# Side-chain replacements in an antibody Fv against an acyl dehydratase

The target was an acyl dehydratase from Actinomycetes: MTLVVRGMDEIRALAGRDLGHSSWREVTQELIDAFADVSGDHQWIHTDPERAAEGPFGRTIAHGYLTLSWGIPLVAELLRVEGVGMALNYGVNKVRFPSPVPVGSRVRLHARVVDVVPVKGDGVQVTREFTFEVEGQEKPACVAESLTRYYP

The starting Fv, with its heavy chain (HC) and light chain (LC) each numbered sequentially, was: VH: QVQLVQSGAEVKKPGASVKVSCKASGYTGGILIINWVRQAPGQGLEWMGWIDIDKGKANYAQKVQGRVTMTADTSTSTAYMDLRSLRSDDTAVYYCARKIVDFSPGKRTVEVVWGQGTTVTVSS VL: DIVMTQTPLSLSVTPGQPASISCKSSQSLLFYDGINLLYWYLQKPGQPPQLLIYEASNRASGVPDRFSGSGSGTDFTLKISRVEAEDVGIYYCMQRYDYPFTFGQGTKVEIK

Predicted starting complex, target first:
Amino acid sequence: MTLVVRGMDEIRALAGRDLGHSSWREVTQELIDAFADVSGDHQWIHTDPERAAEGPFGRTIAHGYLTLSWGIPLVAELLRVEGVGMALNYGVNKVRFPSPVPVGSRVRLHARVVDVVPVKGDGVQVTREFTFEVEGQEKPACVAESLTRYYP
Amino acid sequence: QVQLVQSGAEVKKPGASVKVSCKASGYTGGILIINWVRQAPGQGLEWMGWIDIDKGKANYAQKVQGRVTMTADTSTSTAYMDLRSLRSDDTAVYYCARKIVDFSPGKRTVEVVWGQGTTVTVSS
Amino acid sequence: DIVMTQTPLSLSVTPGQPASISCKSSQSLLFYDGINLLYWYLQKPGQPPQLLIYEASNRASGVPDRFSGSGSGTDFTLKISRVEAEDVGIYYCMQRYDYPFTFGQGTKVEIK
């Protein structure tokens, strides 16, 4: 269920809020191949099914950065911000990739707002902790701190 | 259970060809890659290459390149290794093998299944 | 080609005593995310090889805990904490880092 907040005061009230879990999304070879083309990373562990079958995971795996990039559509399932002039995907602080995402796996996002701080221009910076879970795995695929700025 | 069953022993003369089969049975999730490994009498193990049974795509070790053809019958899940222009030093036990990686249930496990071996003897 | 060198090539062990086998590769087998693409097999007399250890240190299913693997990069070790009669055979290390996949020469383990 999507949390909807309106305006800067409701954004400020998000500090410490657990946003819950997104839906599961399947990682397909077509998706991985598309990301390989965009990123220029065609290493065999991502794009060569036969070589990868002989590799440590028995199949291809998604790029770590592909998983991170899914934070954008998946967090949109959890939080919708209205009544602002601009939203900016400002950056990330710490990103780790503790476990692989084999092709055919399902991935979901767990997000929590850890901090909301003022920034220049009457804006706020929202820091969210992203944990990307893989169905059937204990370790997350990716853990990241995502920074979004909102301006009136 | 995954099982690999190979064809029987062969005796050949120098210059002949031999075709060894390897039939896969049991659980078959994922890509079915069959590796071929040989072992001359009293010697160690030598990787010869692999075949993707579904696509018929093969990768050959350079040492046997030009003399070996790996093929497959997808409908029977059977791999074949055809070694031509046999020499006495091709006398060996020929094994097929498959590596299986399973992530279910939330833990990665690795298994390698070997066929029973096919003895090929090349002598005049 | 990556050369795999095992030592010793032959080992005679009193039952219940430990055994240790070294495997050295001509280049690093350390792969993506810290995984060493190094595998250990046992070939018992008259049998095909069987997997003991995958990725340097992980025991395959059904392998007794007296078998352990260690090492990283180019230097790897297989240890048997207490050798039993059923452990006799030839032990091979194998790399799957690059084609062609290659094996060590083998280490024959016998009971004294």

All structures and binding effects described here were predicted by computation, and none was measured in an experiment.

## Contacts with target Glu50, Glu54 and Pro56

In step 1, LC E55V in CDR-L2 was predicted to impair binding severely relative to the starting design, which remained the baseline. LC Glu55 had rested against target Pro56, and with valine the complex could not be placed reliably. Although a nonpolar group might seem to suit proline, the shorter, branched side chain may have lacked the reach or the polarity needed there.

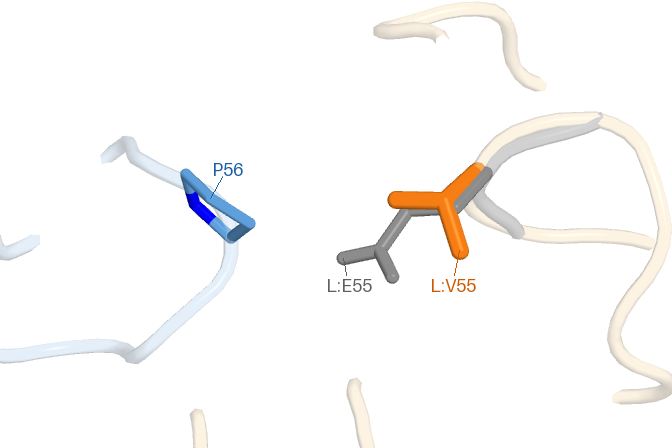
LC E55V overlaid on the baseline pose near target Pro56, with the old side chain in gray, the new one in orange and the target in blue. Each close-up shows one of several predicted models, with close polar atoms joined by dashes; some don't hold up in repeat predictions, and the text doesn't count them.

Step 2 combined HC N35Y in CDR-H1 with LC Y32V in CDR-L1, and the pair was predicted to impair binding greatly. HC Asn35 had formed a hydrogen bond to target Glu54, while LC Tyr32 had lain against target Ile61. No dependable binding mode emerged. Crowding at the first position or lost packing at the second could have been responsible.

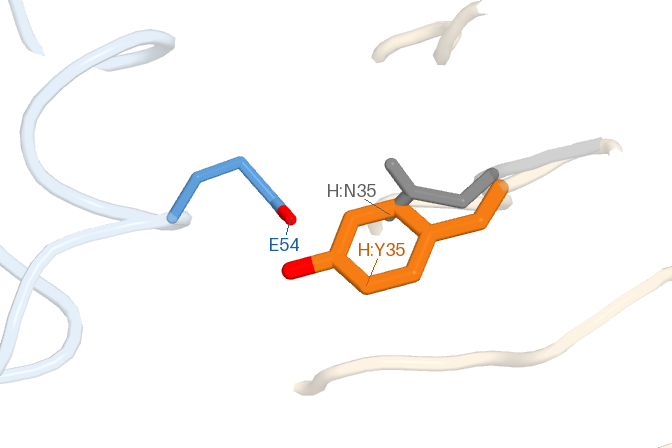
HC N35Y overlaid on the baseline pose beside target Glu54.

HC N35I and the CDR-H3 replacement HC F103Y, made together in step 3, were also predicted to impair binding greatly. Isoleucine could not supply the side-chain hydrogen bond to target Glu54, whereas tyrosine preserved the ring that had met target Phe57, Pro100 and Pro102. The variant's orientation was uncertain. Both steps that removed HC Asn35 had fared badly, which suggested a role for its amide, although neither isolated it.

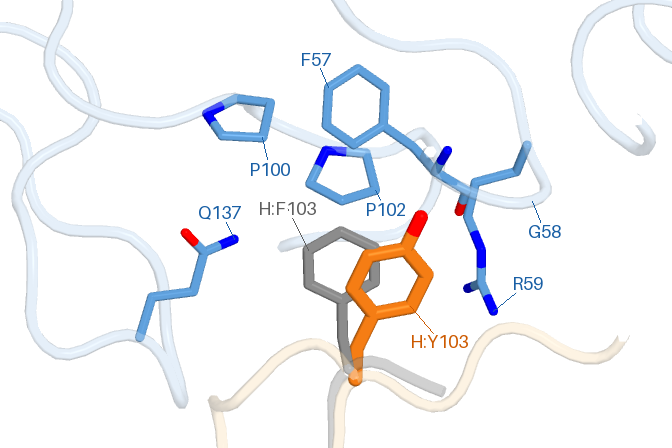
HC F103Y overlaid on the baseline pose among target Phe57, Gly58, Arg59, Pro100, Pro102 and Gln137.

Step 4, HC D52Y in CDR-H2, was predicted to impair binding sharply. HC Asp52 had touched target Glu50 despite their like charges, yet removing that repulsion left no credible model of the complex. The large ring may not have fitted where HC Trp50, Lys55 and Lys57 already surrounded the glutamate.

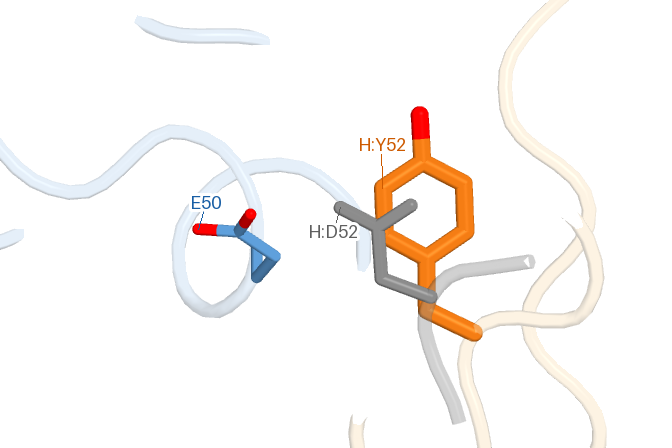
HC D52Y beside target Glu50.

HC D52E, in step 5, left predicted binding essentially unchanged and was not adopted. Glutamate kept both the packing against target Glu50 and the close approach of like charges. Taken with step 4, this suggested that the position tolerated modest lengthening more readily than aromatic bulk, although LC Phe101 lost its contact with target Glu54.

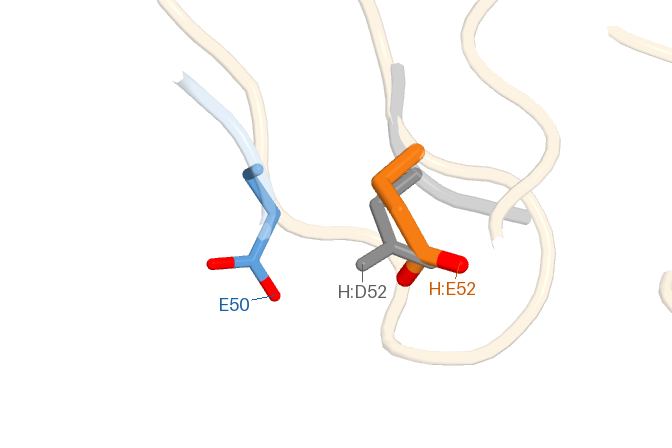
HC D52E beside target Glu50.

## The CDR-L1, CDR-H1 and CDR-H3 surfaces

In step 6, LC Y32S was predicted to impair binding severely. Serine removed the ring that had lain against target Ile61, and the Fv no longer took up a well-defined position. This single replacement implied that a small hydroxyl-bearing residue could not substitute for tyrosine's surface and reach, consistent with the result for valine in step 2.

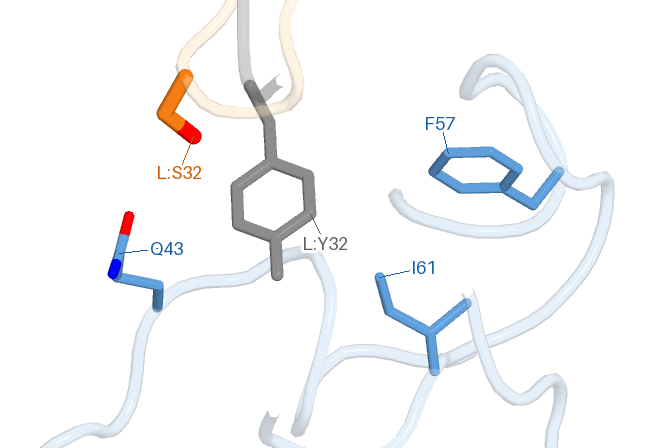
LC Y32S overlaid on the baseline pose near target Gln43, Phe57 and Ile61.

Step 7 made the neighboring CDR-L1 replacement, LC D33F, which was predicted to improve binding and became the baseline. Aspartate had only grazed target Phe97, whereas phenylalanine lay across target Phe57, Pro98, Ser99 and Pro100. This largely nonpolar patch probably suited an aromatic ring better than a carboxylate, which is costly to withdraw from water. HC Lys99 also gained packing against target Glu54.

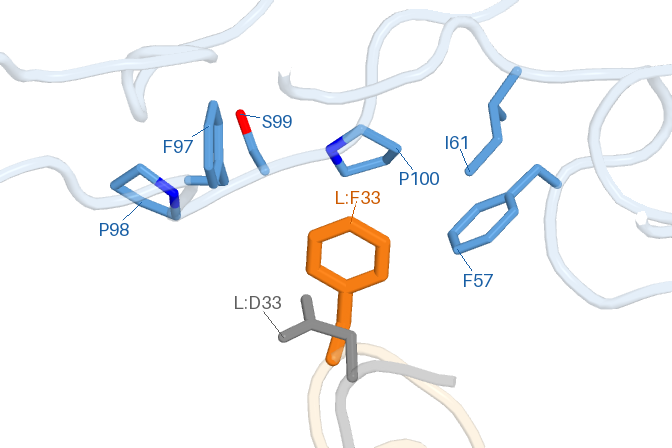
LC D33F among target Phe57, Ile61, Phe97, Pro98, Ser99 and Pro100.

The CDR-H1 pair of step 8, HC I31P and HC I33V, was predicted to impair binding. HC position 31 exchanged target Pro49 for Ala53, and HC position 33 kept target Glu50 but exchanged Glu54 for Ala53. HC Lys99 also ceased to pack against target Glu54. Shorter side chains, or proline's constraint on the backbone, may have loosened the fit along this target helix.

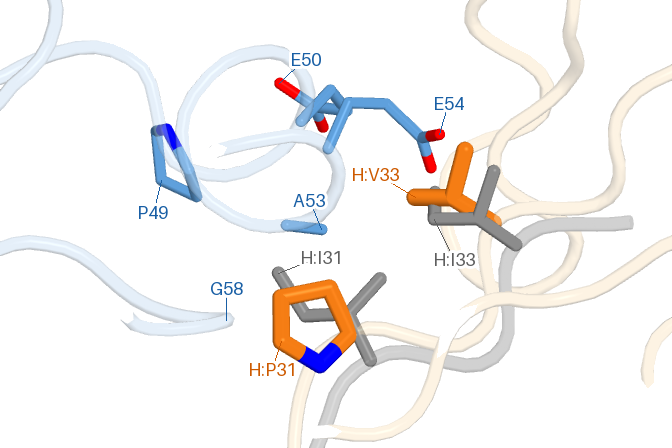
HC I31P and HC I33V near target Pro49, Glu50, Ala53 and Glu54.

Step 9 paired HC K99H with HC F103Y in CDR-H3; together they were predicted to improve binding, and both were carried forward. Histidine gave up lysine's hydrogen bonds to the backbone of target Glu54 and Gly55 and made only glancing contact. Tyrosine retained packing with target Phe57, Arg59 and Pro102 and added a hydrogen bond to the Phe57 backbone. That bond was a plausible source of the gain, but neither replacement was tested alone. The result also pointed toward HC N35I as the likelier liability in step 3.

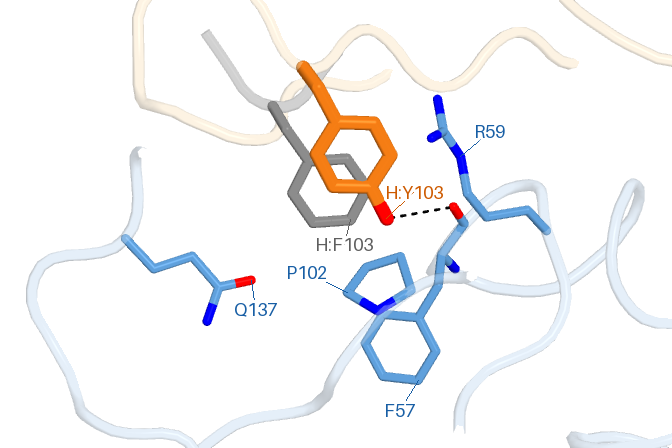
HC F103Y near target Phe57, Arg59, Pro102 and Gln137.

In step 10, LC F33V was predicted to impair binding. Valine made no persistent contact with the target, apparently being too short to reach the patch formed by target Phe57 and Pro98 to Pro100. The adjacent LC Tyr32 also lost a hydrogen bond to target Gln43 and its packing against Ile45.

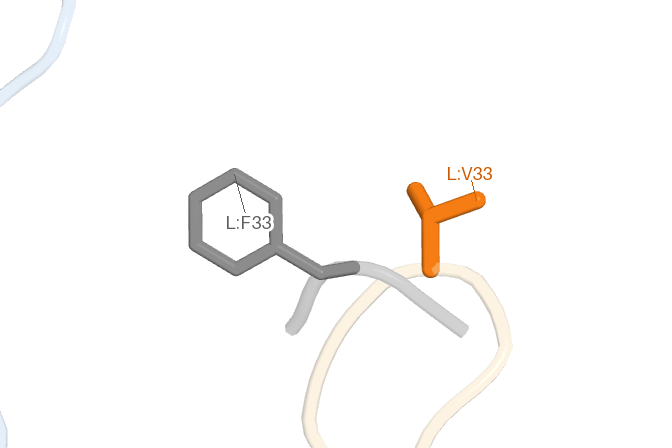
LC F33V, with the baseline binder overlaid on the new pose and no target residue near enough to draw.

A large impairment of binding was predicted for HC I33F in step 11. Isoleucine had spanned target Glu50 and Glu54, whereas phenylalanine met Ala53 and Glu54. HC Ile31 lost target Pro49, and HC Trp50 and Asp52 lost their packing against target Glu50. The ring may have wedged the heavy chain away from the helix, and new CDR-L1 contacts with target Phe57 and Phe97 did not compensate.

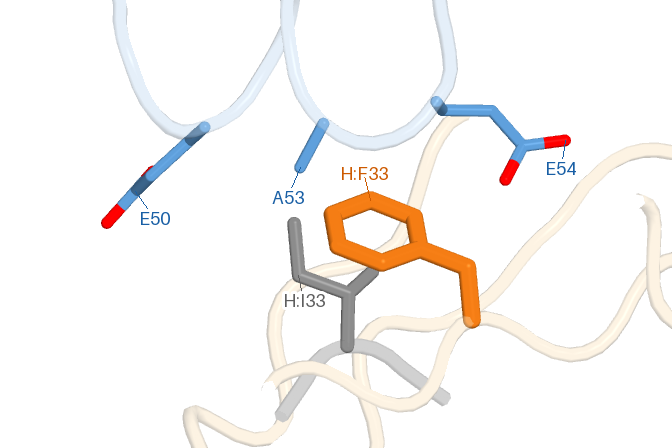
HC I33F beside target Glu50, Ala53 and Glu54.

Step 12, LC F33L, was predicted to have little effect on binding, so the baseline kept phenylalanine. Unlike valine, leucine still reached target Phe57, Ser99 and Pro100, suggesting that nonpolar reach mattered more than aromaticity. CDR-H3 contacts shifted in both directions: for example, HC His99 gained a hydrogen bond to the backbone of target Glu54, while HC Tyr103 lost its bond to that of Phe57.

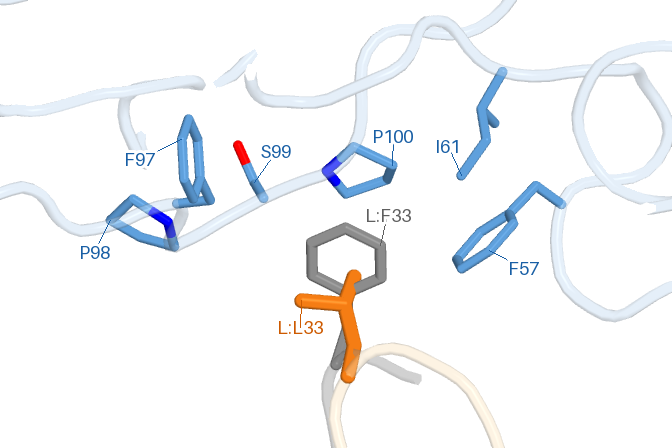
LC F33L among target Phe57, Ile61, Phe97, Pro98, Ser99 and Pro100.

## The target's acidic helix and adjoining loop

In step 13, HC K55Y in CDR-H2 and HC V101L in CDR-H3 were jointly predicted to impair binding greatly. Tyrosine forfeited lysine's salt bridge to target Glu50 and found no stable partner. Leucine only brushed target Ala53 and Gly55, whereas valine had fitted against Phe57 and Gly58. HC Tyr103 lost its hydrogen bond to target Phe57, and HC Arg108 its packing there, although HC Lys57 gained a salt bridge to target Asp48. Lost charge pairing and a disturbed CDR-H3 could each have contributed.

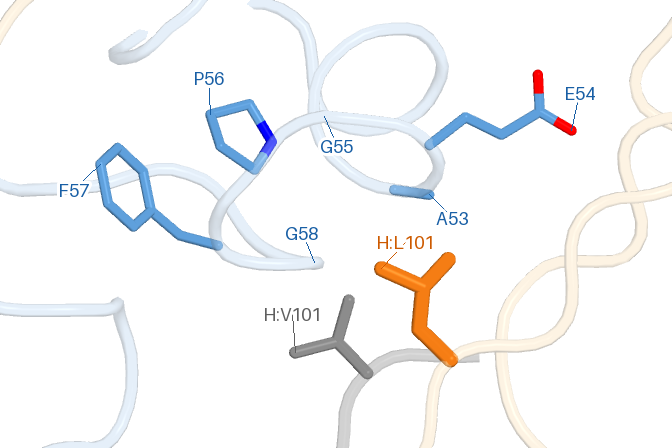
HC V101L beside the target segment from Ala53 to Gly58.

Step 14 introduced LC F31Y and LC L37F in CDR-L1, a combination predicted to impair binding. LC Phe31 had covered target Trp44, Ile45 and Pro56, but tyrosine retained only Trp44; LC position 37 touched target Pro56 with either side chain. HC Tyr103 and Arg108 again lost interactions with target Phe57. The space around target Pro56 may have been poorly suited to an added hydroxyl, a larger ring or both.

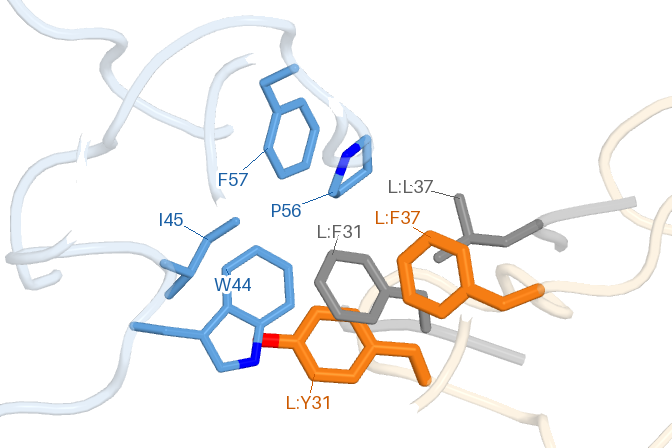
LC F31Y and LC L37F near target Trp44, Ile45, Pro56 and Phe57.

Predicted binding barely changed with HC R108L in CDR-H3, and step 15 left the baseline as it was. Arginine had hydrogen-bonded to the backbone of target Pro56 and lain against Pro56 and Phe57, whereas leucine scarcely reached Pro56. Among other shifts, HC Tyr103 traded its hydrogen bond to target Phe57 for one from its own backbone to target Arg59. The contacts did not clearly explain why the losses cost so little.

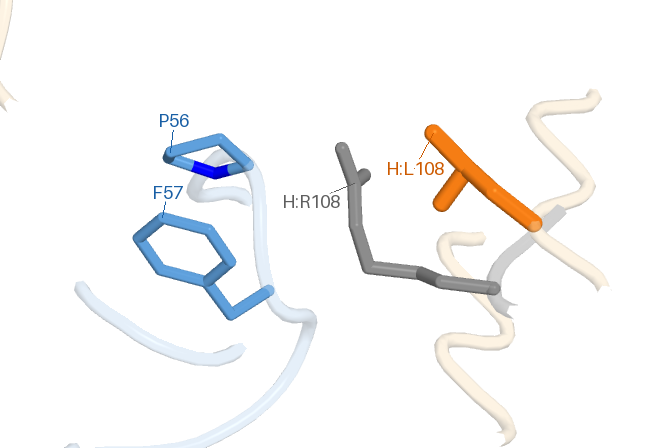
HC R108L beside target Pro56 and Phe57.

In step 16, LC F101R in CDR-L3 was predicted to improve binding and was retained. Phenylalanine had rested against target Arg51 and Glu54, whereas arginine formed a salt bridge with Glu54, probably a better match for that carboxylate. HC Lys57 also gained a salt bridge to target Asp48, HC Ile33 reached target Ala53 and LC Phe31 reached target Phe57, while HC Arg108 and LC Ile35 lost packing against target Pro56.

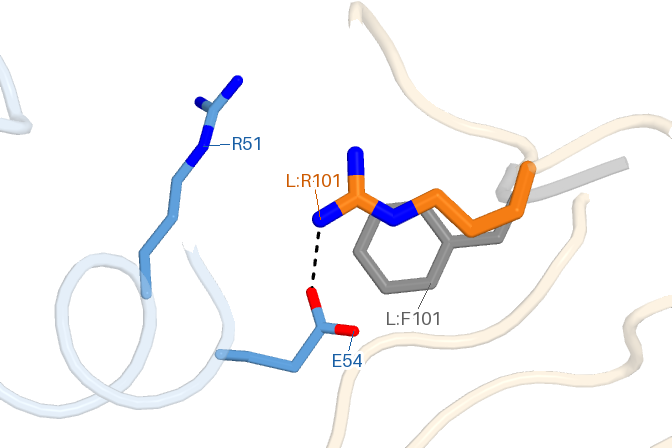
LC F101R beside target Arg51 and Glu54.

## The interface as a whole

The best design carried LC D33F, HC K99H, HC F103Y and LC F101R, which together were predicted to improve binding greatly over the start. Its sequence was: VH: QVQLVQSGAEVKKPGASVKVSCKASGYTGGILIINWVRQAPGQGLEWMGWIDIDKGKANYAQKVQGRVTMTADTSTSTAYMDLRSLRSDDTAVYYCARHIVDYSPGKRTVEVVWGQGTTVTVSS VL: DIVMTQTPLSLSVTPGQPASISCKSSQSLLFYFGINLLYWYLQKPGQPPQLLIYEASNRASGVPDRFSGSGSGTDFTLKISRVEAEDVGIYYCMQRYDYPRTFGQGTKVEIK

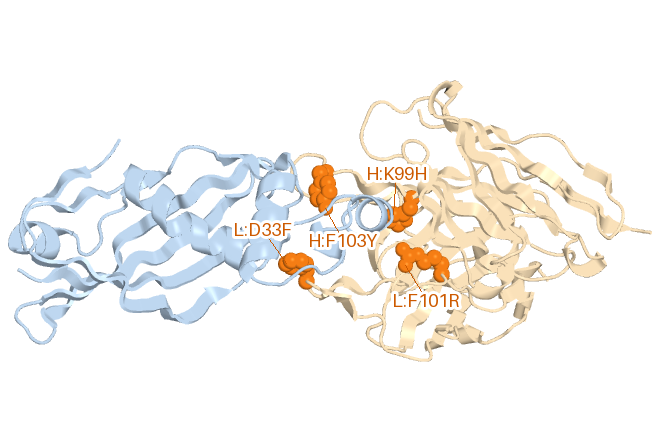
The final complex, with the target in pale blue, the binder in pale orange and side chains that differ from the start as orange spheres.

The predictions favored basic and hydrogen-bonding groups around the target's acidic residues. In the final model, LC Arg96, LC Arg101, LC Tyr99 and HC Asn35 converged on target Glu54, while HC Lys55 and Lys57 paired with target Glu50. Against the target's nonpolar surface, the predictions favored phenylalanine or leucine at LC position 33 and retention of LC Tyr32, with LC Phe31 and HC Val101 supplying further packing at target Phe57. HC Tyr103, which combined a ring with a hydrogen bond, was favored in the company of HC His99, while arginine at HC position 108 appeared dispensable.

The predictions disfavored aromatic bulk at HC positions 33 and 52, short side chains at LC positions 32 and 33, and valine at LC position 55. With less certainty, because the evidence came from paired replacements, they also argued against disturbing HC Ile31, Asn35, Lys55 and Val101 or enlarging LC Phe31 and Leu37.